Client: The target is a bacterial DUF4160 domain-containing protein.

Target sequence: MPTICQFHGIIIVMYLRNKEHNPPHVHAITQDFEAPFLLATGEIMEGVFPPKAKTMVKKFILKYQRELEEMWETEHYKKLPLID

Starting minibinder: SKEEENRRILEKLKNEILKKYPQYRSEFEEIERAGFSLEDKAYIIAKLHSLVYGYSPEANKLFPGGEPKASPEARKLARKYLMLILRAMQ

The two are predicted to dock like this:
Amino acid sequence: MPTICQFHGIIIVMYLRNKEHNPPHVHAITQDFEAPFLLATGEIMEGVFPPKAKTMVKKFILKYQRELEEMWETEHYKKLPLID
Amino acid sequence: SKEEENRRILEKLKNEILKKYPQYRSEFEEIERAGFSLEDKAYIIAKLHSLVYGYSPEANKLFPGGEPKASPEARKLARKYLMLILRAMQ
């Protein structure tokens, strides 16, 4: 389960693809929540997440969308730079 | 056996974390004392290791596909220790 980035008390991980038909996504983790976020839109896929943290995760996903989609497709993971 | 291999991987991952963060030895002792299943310990330790090192092909042998499952207690402890290590990384 690679860690892709961490910022502002949020940790971004990309679980390895499985045989299931999941759209490209990452998980965001805080002290009290974990939720999946869609790479295509940066939107939460399900569950509860604090509003400010959701906004930061979306901003991160949209900024690095190409790199995240490439990692999802190739399974060649790398850590991405911190965001402000 | 698969179980023996997984225990060996867990011990290696723990030692790699403690090499960078030896101050957290007692937290790993707490994980051992808490009575978690092997799967729950694997979840906690692999998440902590991935925060410190990013990606480890050996750690992925513990979770051969998809999103790992863990008890609510293991998930909560993992988040607690993730935040602890995250603060130490700053």

Consultant: Every structure and outcome here is a computed prediction, with no experiment behind it.

Client: Binder Tyr24 has no steady target contact, while Asn60 hydrogen-bonds to the target's Met1 backbone and packs on Leu16. Would you tag Y24M+N60D as better, worse or a tie?

Consultant: Better, by prediction, so both mutations carry forward. Asp60 gives up the Met1 bond, keeps Leu16 and forms a salt bridge with target Arg17, while Met24 makes no steady contact. The charge pairing is a plausible cause, but neither mutation is tried alone.

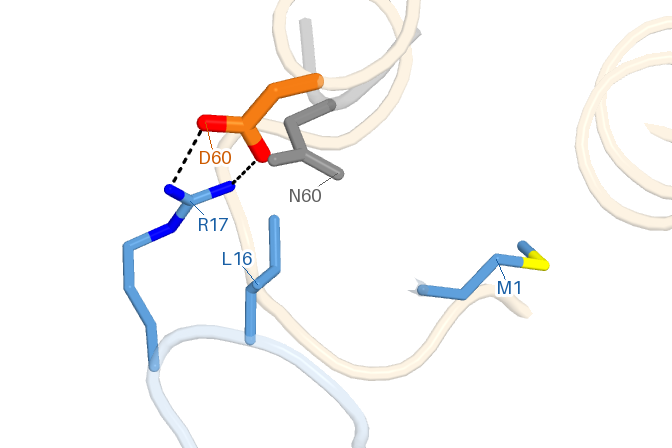
N60D with target Met1, Leu16 and Arg17; the old side chain is gray, the new one orange and target residues blue. Throughout, dashed lines are the polar contacts of just the one model drawn; some don't hold up in repeat predictions, and the text doesn't count them.

Client: Leu86, in binder helix 5, rests on target Gln6, Gly9 and Ile11. What happens to binding with L86K?

Consultant: Predicted binding falls sharply against the best design so far. Lysine reaches the same residues, but binder Ser50 and Leu51 lose backbone hydrogen bonds to target Thr3. A charge is probably costly beside the nonpolar Ile11.

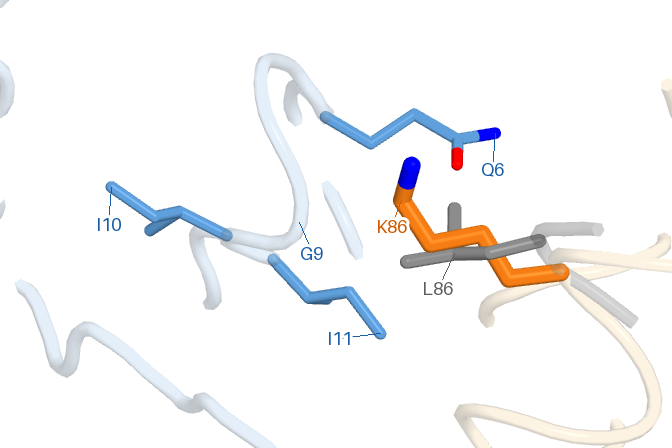
L86K with target Gln6, Gly9, Ile10 and Ile11.

Client: Leu51, in binder helix 3, packs on target Gln6 and Ile11, and its backbone hydrogen-bonds to Thr3 and Lys79. Is binding lower or higher after L51I?

Consultant: Lower, in the model. Ile51 packs on Thr3, Gln6 and Ile11, but those backbone bonds disappear. Branching next to the backbone may shift how the helix sits.

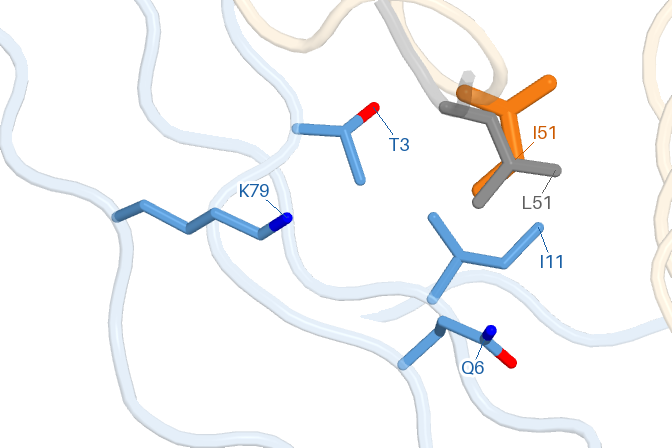
L51I with target Thr3, Gln6, Ile11 and Lys79.

Client: Lys47, on the same helix, packs on target Met1 and hydrogen-bonds to Tyr15. Is binding preserved, improved or reduced following K47M?

Consultant: Improved, the prediction says, and the mutation stays. Met47 keeps the Met1 packing without the hydrogen bond. Binder Tyr43 now also meets Met1, and binder Arg75 forms a salt bridge with target Glu34. A slim, uncharged chain probably suits these largely nonpolar surroundings.

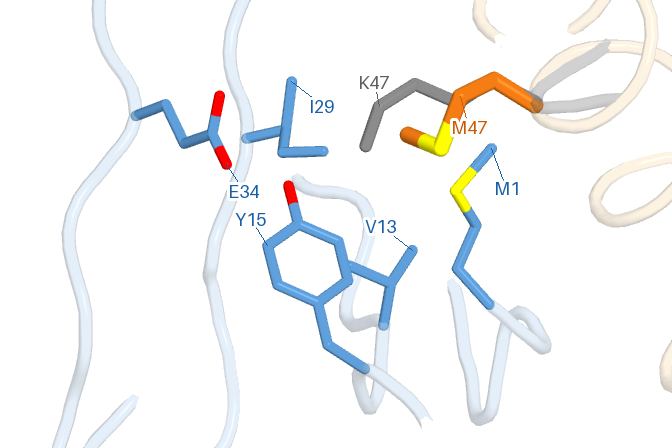
K47M with target Met1, Val13, Tyr15, Ile29 and Glu34.

Client: Back to binder Leu86, lying against target Gln6, Gly9 and Ile11. Is L86S bad news for binding?

Consultant: Yes, the model makes it bad news. Serine hydrogen-bonds to Gln6 but loses the packing. As with lysine, a polar group seems a poor substitute for leucine's hydrophobic cover.

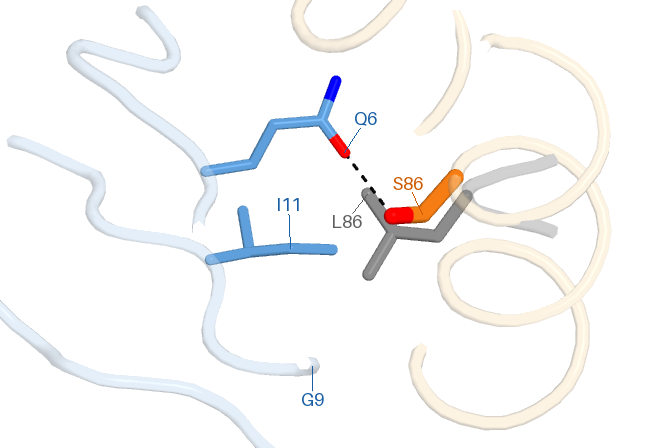
L86S with target Gln6, Gly9 and Ile11.

Client: Binder Leu51 still touches target Gln6 and Ile11, with backbone bonds to Thr3 and Lys79. Is L51M tighter or looser than the best design so far?

Consultant: Much looser, as computed. Met51 retains its packing and the Lys79 bond, but the Thr3 bond goes, and binder Leu86 loses Ile11. Isoleucine and methionine are both hydrophobic, so leucine's particular shape appears to matter.

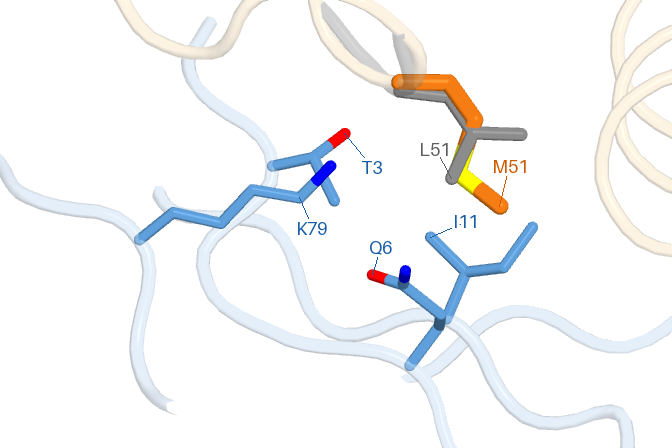
L51M with target Thr3, Gln6, Ile11 and Lys79.

Client: Ala42, in binder helix 3, only grazes target Met1. Is A42S better, worse or a tie?

Consultant: Better in the prediction, so it joins the best design so far. Ser42 has no steady target contact, but binder Tyr43 gains a hydrogen bond to target Tyr15, and binder Gly66 bonds backbone to backbone with Leu16 and Arg17. Any benefit looks indirect, and serine's own contacts don't explain it.

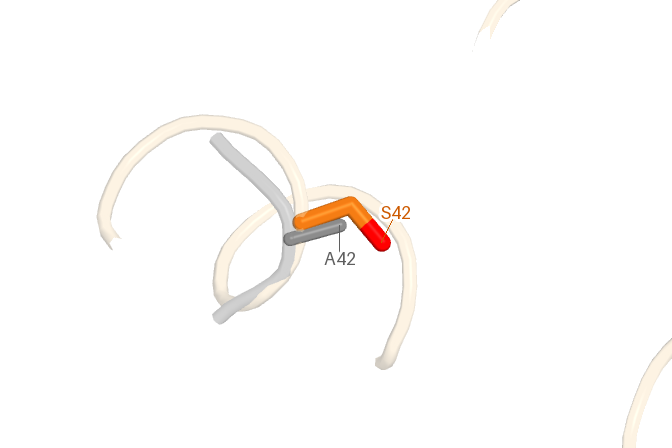
A42S, with no target residue close enough to be drawn.

Client: Gly65, in a binder loop, just brushes target Leu16 and Arg17. What does G65F do to binding?

Consultant: Modelled binding drops steeply. The ring finds no steady partner, binder Pro64 loses its backbone bond to target Arg17, and binder Tyr43 loses its bond to Tyr15. Glycine may allow a loop shape that phenylalanine resists.

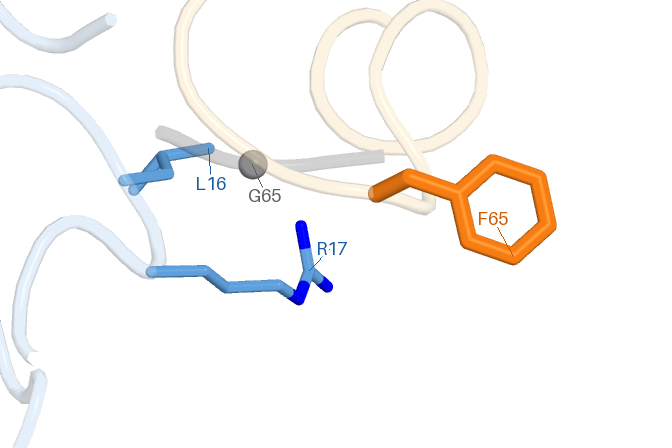
G65F with target Leu16 and Arg17.

Client: In that loop, Glu67 hydrogen-bonds to target Asn18, His25 and His27, and also packs on Asn18. Does E67Q leave binding lower or higher?

Consultant: It is predicted to be lower. Gln67 holds on to Asn18 but loses both histidines. Since glutamine is about the same size, the histidines probably prefer a negatively charged carboxylate to a neutral amide.

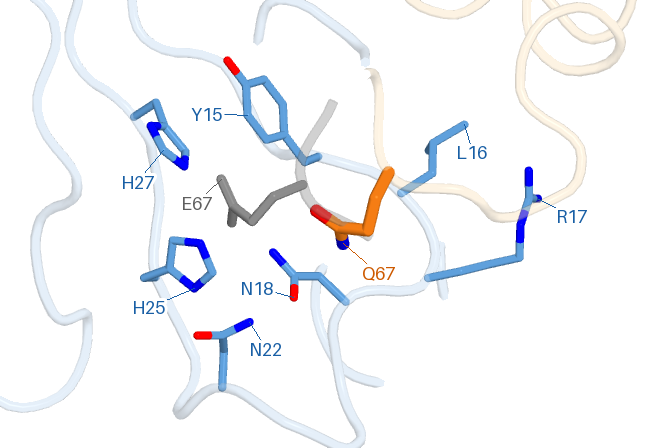
E67Q with target Tyr15, Leu16, Arg17, Asn18, Asn22, His25 and His27.

Client: Binder Tyr55 lies against target Pro2, Leu16 and Tyr77, and Glu67 bonds to Asn18 and the histidines. Does Y55N+E67D preserve, improve or reduce binding?

Consultant: It greatly reduces predicted binding. Asp67 keeps the hydrogen bonds, though not the Asn18 packing, while Asn55 has no steady contact. Losing the aromatic ring is a likely cost, but the shorter acid could contribute too.

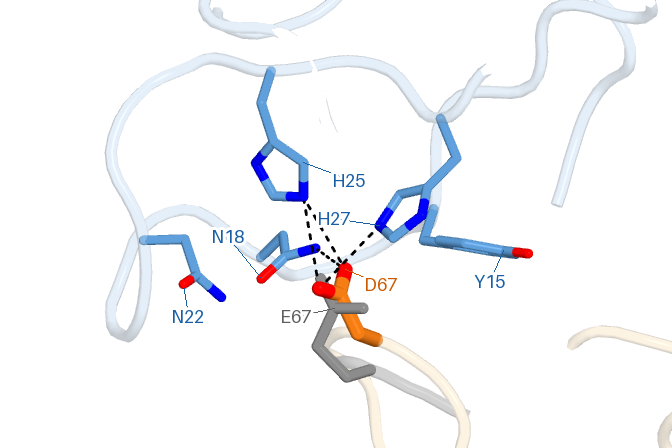
E67D with target Tyr15, Asn18, Asn22, His25 and His27.

Client: Binder Gly66 pairs its backbone with target Leu16 and Arg17, next to Glu67 and its bonds to Asn18, His25 and His27. Is G66R+E67Y bad news?

Consultant: Yes, for computed binding. Arg66 only skims Arg17, and Tyr67 hardly reaches Leu16, Arg17 and Asn18. Both positions lose their hydrogen bonds, so either mutation could be responsible.

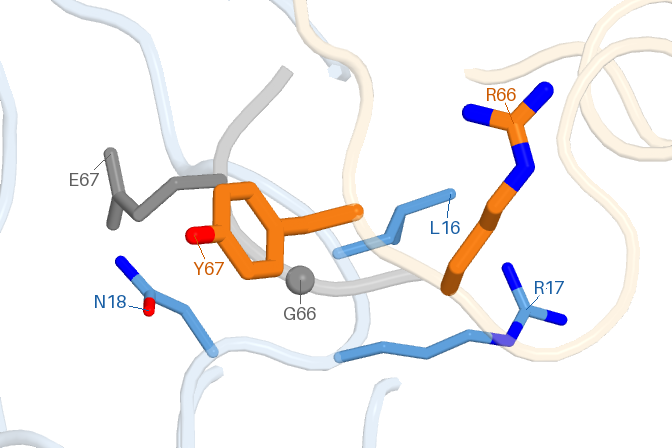
G66R+E67Y with target Leu16, Arg17 and Asn18, the old binder laid onto the new pose.

Client: Binder loop residue Pro68 sits on target Met1 and Tyr15, and Leu86 on Gln6, Gly9 and Ile11. Is P68L+L86Y tighter or looser than the best design so far?

Consultant: Looser, according to the model. Leu68 keeps proline's partners, and Tyr86 adds packing on target Phe7 and hydrogen bonds to the His8 and Gly9 backbone. However, binder Tyr43 loses Met1 and Tyr15. Local gains may come at the expense of the wider fit, though the two mutations can't be separated.

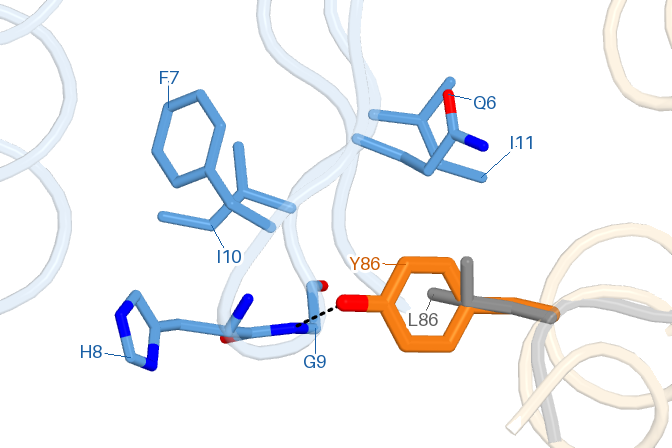
L86Y with target Gln6, Phe7, His8, Gly9, Ile10 and Ile11.

Client: Phe63, in the binder loop, packs on target Met1 and Leu16, with a backbone bond to Arg17. How would you tag F63L: better, worse or tie?

Consultant: Worse, as predicted by the model. Leu63 keeps Met1 and the Arg17 bond but no longer reaches Leu16, and binder Pro68 loses Met1. The larger ring probably spans these nonpolar residues and steadies the loop.

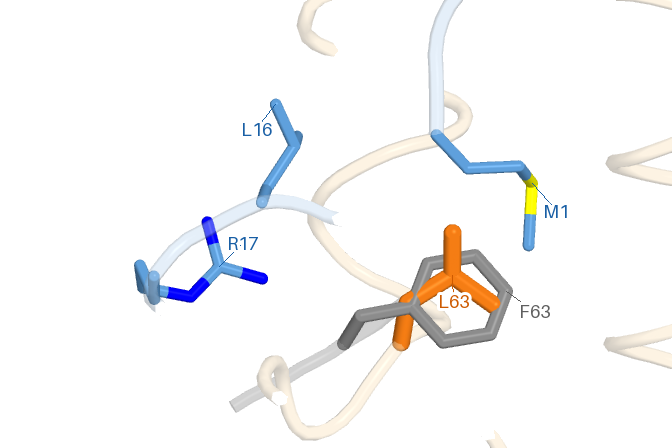
F63L with target Met1, Leu16 and Arg17.

Client: Take binder Gly66 again, with its backbone bonds to target Leu16 and Arg17. What happens to binding with G66Q alone?

Consultant: A large decrease is predicted. Gln66 makes no steady contact, binder Phe63 and Pro64 lose their bonds to Arg17, and binder Glu67 loses His25. Glycine can adopt backbone angles that other residues find costly, and this loop likely depends on them.

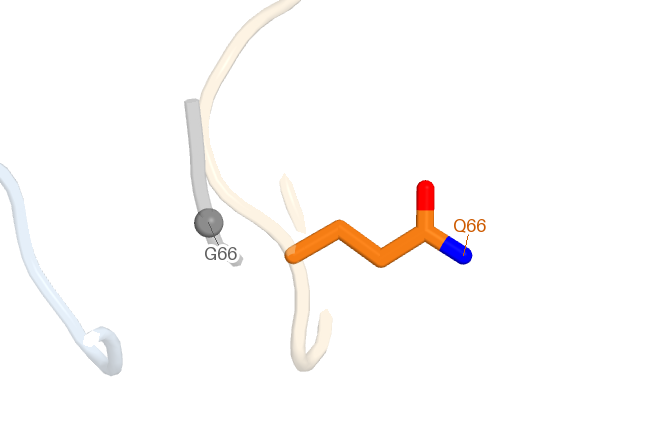
G66Q with the old binder laid onto the new pose and no target residue close enough to be drawn.

Client: Binder Met47 now nestles against target Met1 and Val13. Is binding lower or higher with M47Y?

Consultant: Far lower, by computation. Tyr47 packs on Met1, Tyr15 and Ile29 and hydrogen-bonds to Tyr15, but leaves Val13. Binder Tyr43 loses both Met1 and Tyr15, which suggests that the rigid ring crowds a space methionine fits.

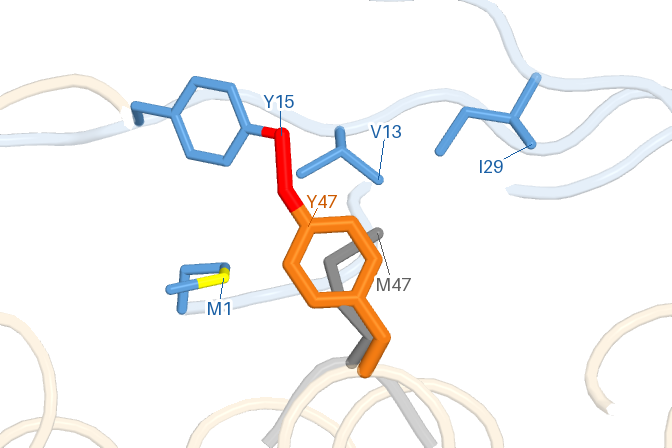
M47Y with target Met1, Val13, Tyr15 and Ile29.

Client: Ala46, in binder helix 3, lightly touches target Met1, and Pro68 rests on Met1 and Tyr15. Is binding preserved, improved or reduced by A46V+P68M?

Consultant: Strongly reduced, in the prediction. Both new residues keep the old partners, but binder Tyr43 and Phe63 lose Met1, and Asp60 loses its salt bridge to target Arg17. Valine's extra bulk or the loss of proline's rigidity could unsettle the packing.

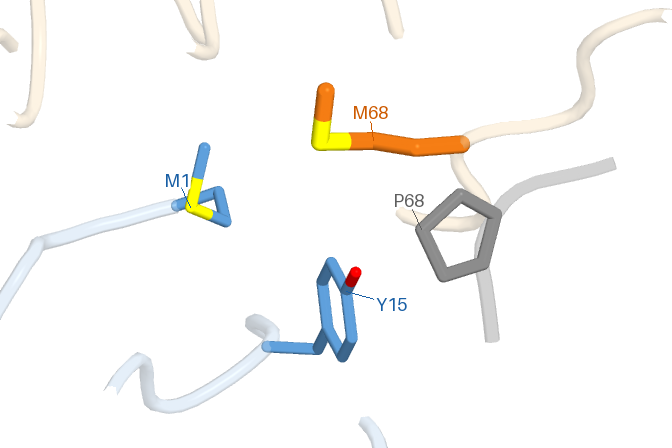
P68M with target Met1 and Tyr15.

Client: Met83, in binder helix 5, covers target Ile11, Thr30 and Gln31, and Gly66 bonds to the Leu16 and Arg17 backbone. Is G66E+M83H bad news?

Consultant: Yes, the predicted loss is large. Glu66 drops the backbone bonds and merely grazes Leu16 and Asn18. His83 keeps Thr30 and Gln31 and bonds to the Gly9 backbone, but leaves Ile11. The result resembles G66Q, so losing glycine might be enough, and histidine's share is unknown.

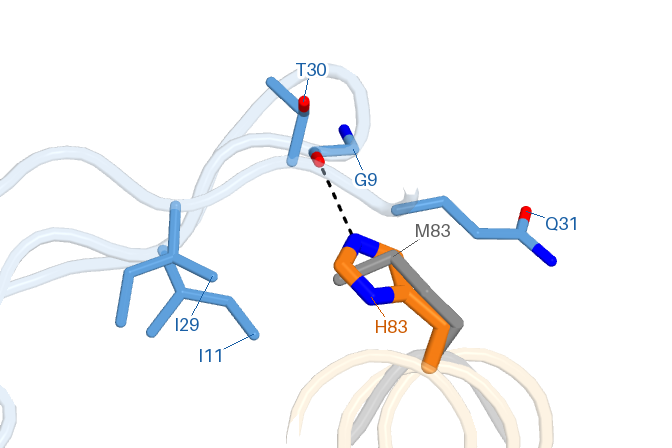
M83H with target Gly9, Ile11, Ile29, Thr30 and Gln31.

Client: Ser50, in binder helix 3, packs on target Pro2 and hydrogen-bonds to the Met1 backbone and to Thr3. Is S50D tighter or looser than the best design so far?

Consultant: It is expected to be much looser. Asp50 keeps the Met1 bond and packs on Met1 and Pro2, but loses Thr3. Serine's small hydroxyl can both donate and accept hydrogen bonds, whereas the bulkier, charged carboxylate only accepts, which probably suits this spot poorly.

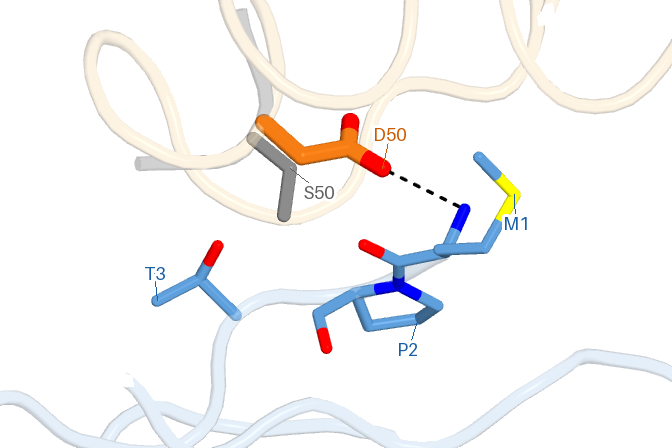
S50D with target Met1, Pro2 and Thr3.

Client: Which design is best overall?

Consultant: The one carrying Y24M+A42S+K47M+N60D. It is predicted to bind far better than the starting design, and its interface is modelled with confidence.

Final sequence: SKEEENRRILEKLKNEILKKYPQMRSEFEEIERAGFSLEDKSYIIAMLHSLVYGYSPEADKLFPGGEPKASPEARKLARKYLMLILRAMQ

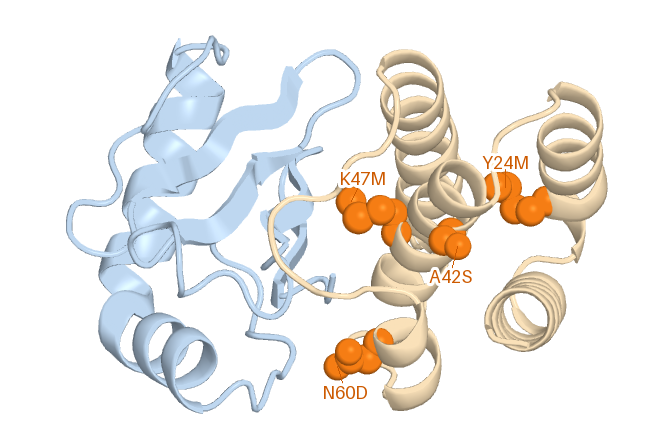
The whole final complex, with the target pale blue, the binder pale orange and side chains that differ from the start as orange spheres.

Client: What does this target want from a binder?

Consultant: The predictions favor close-fitting nonpolar cover around the target's Met1, from binder Tyr43, a flexible Met47, aromatic Phe63 and Pro68. Beside them, a small hydroxyl at binder position 50 bonds to target Met1 and Thr3, while Tyr55 lies over Pro2, Leu16 and Tyr77. Target Ile11 is covered by binder Leu51, Leu82, Met83 and Leu86, with leucine preferred at 51 and 86.

Along the target's Leu16 to Asn18 loop, they favor backbone pairing, with glycine at binder positions 65 and 66. Acidic side chains suit binder position 67, facing target His25 and His27, and probably 60, facing Arg17. Serine at 42 is favored too, apparently indirectly.

They argue against replacing those glycines, putting a charge at 50, a ring at 47 or lysine or serine at 86, and assuming that similar hydrophobic residues are interchangeable. A new hydrogen bond often fails to pay off when neighboring contacts are lost with it.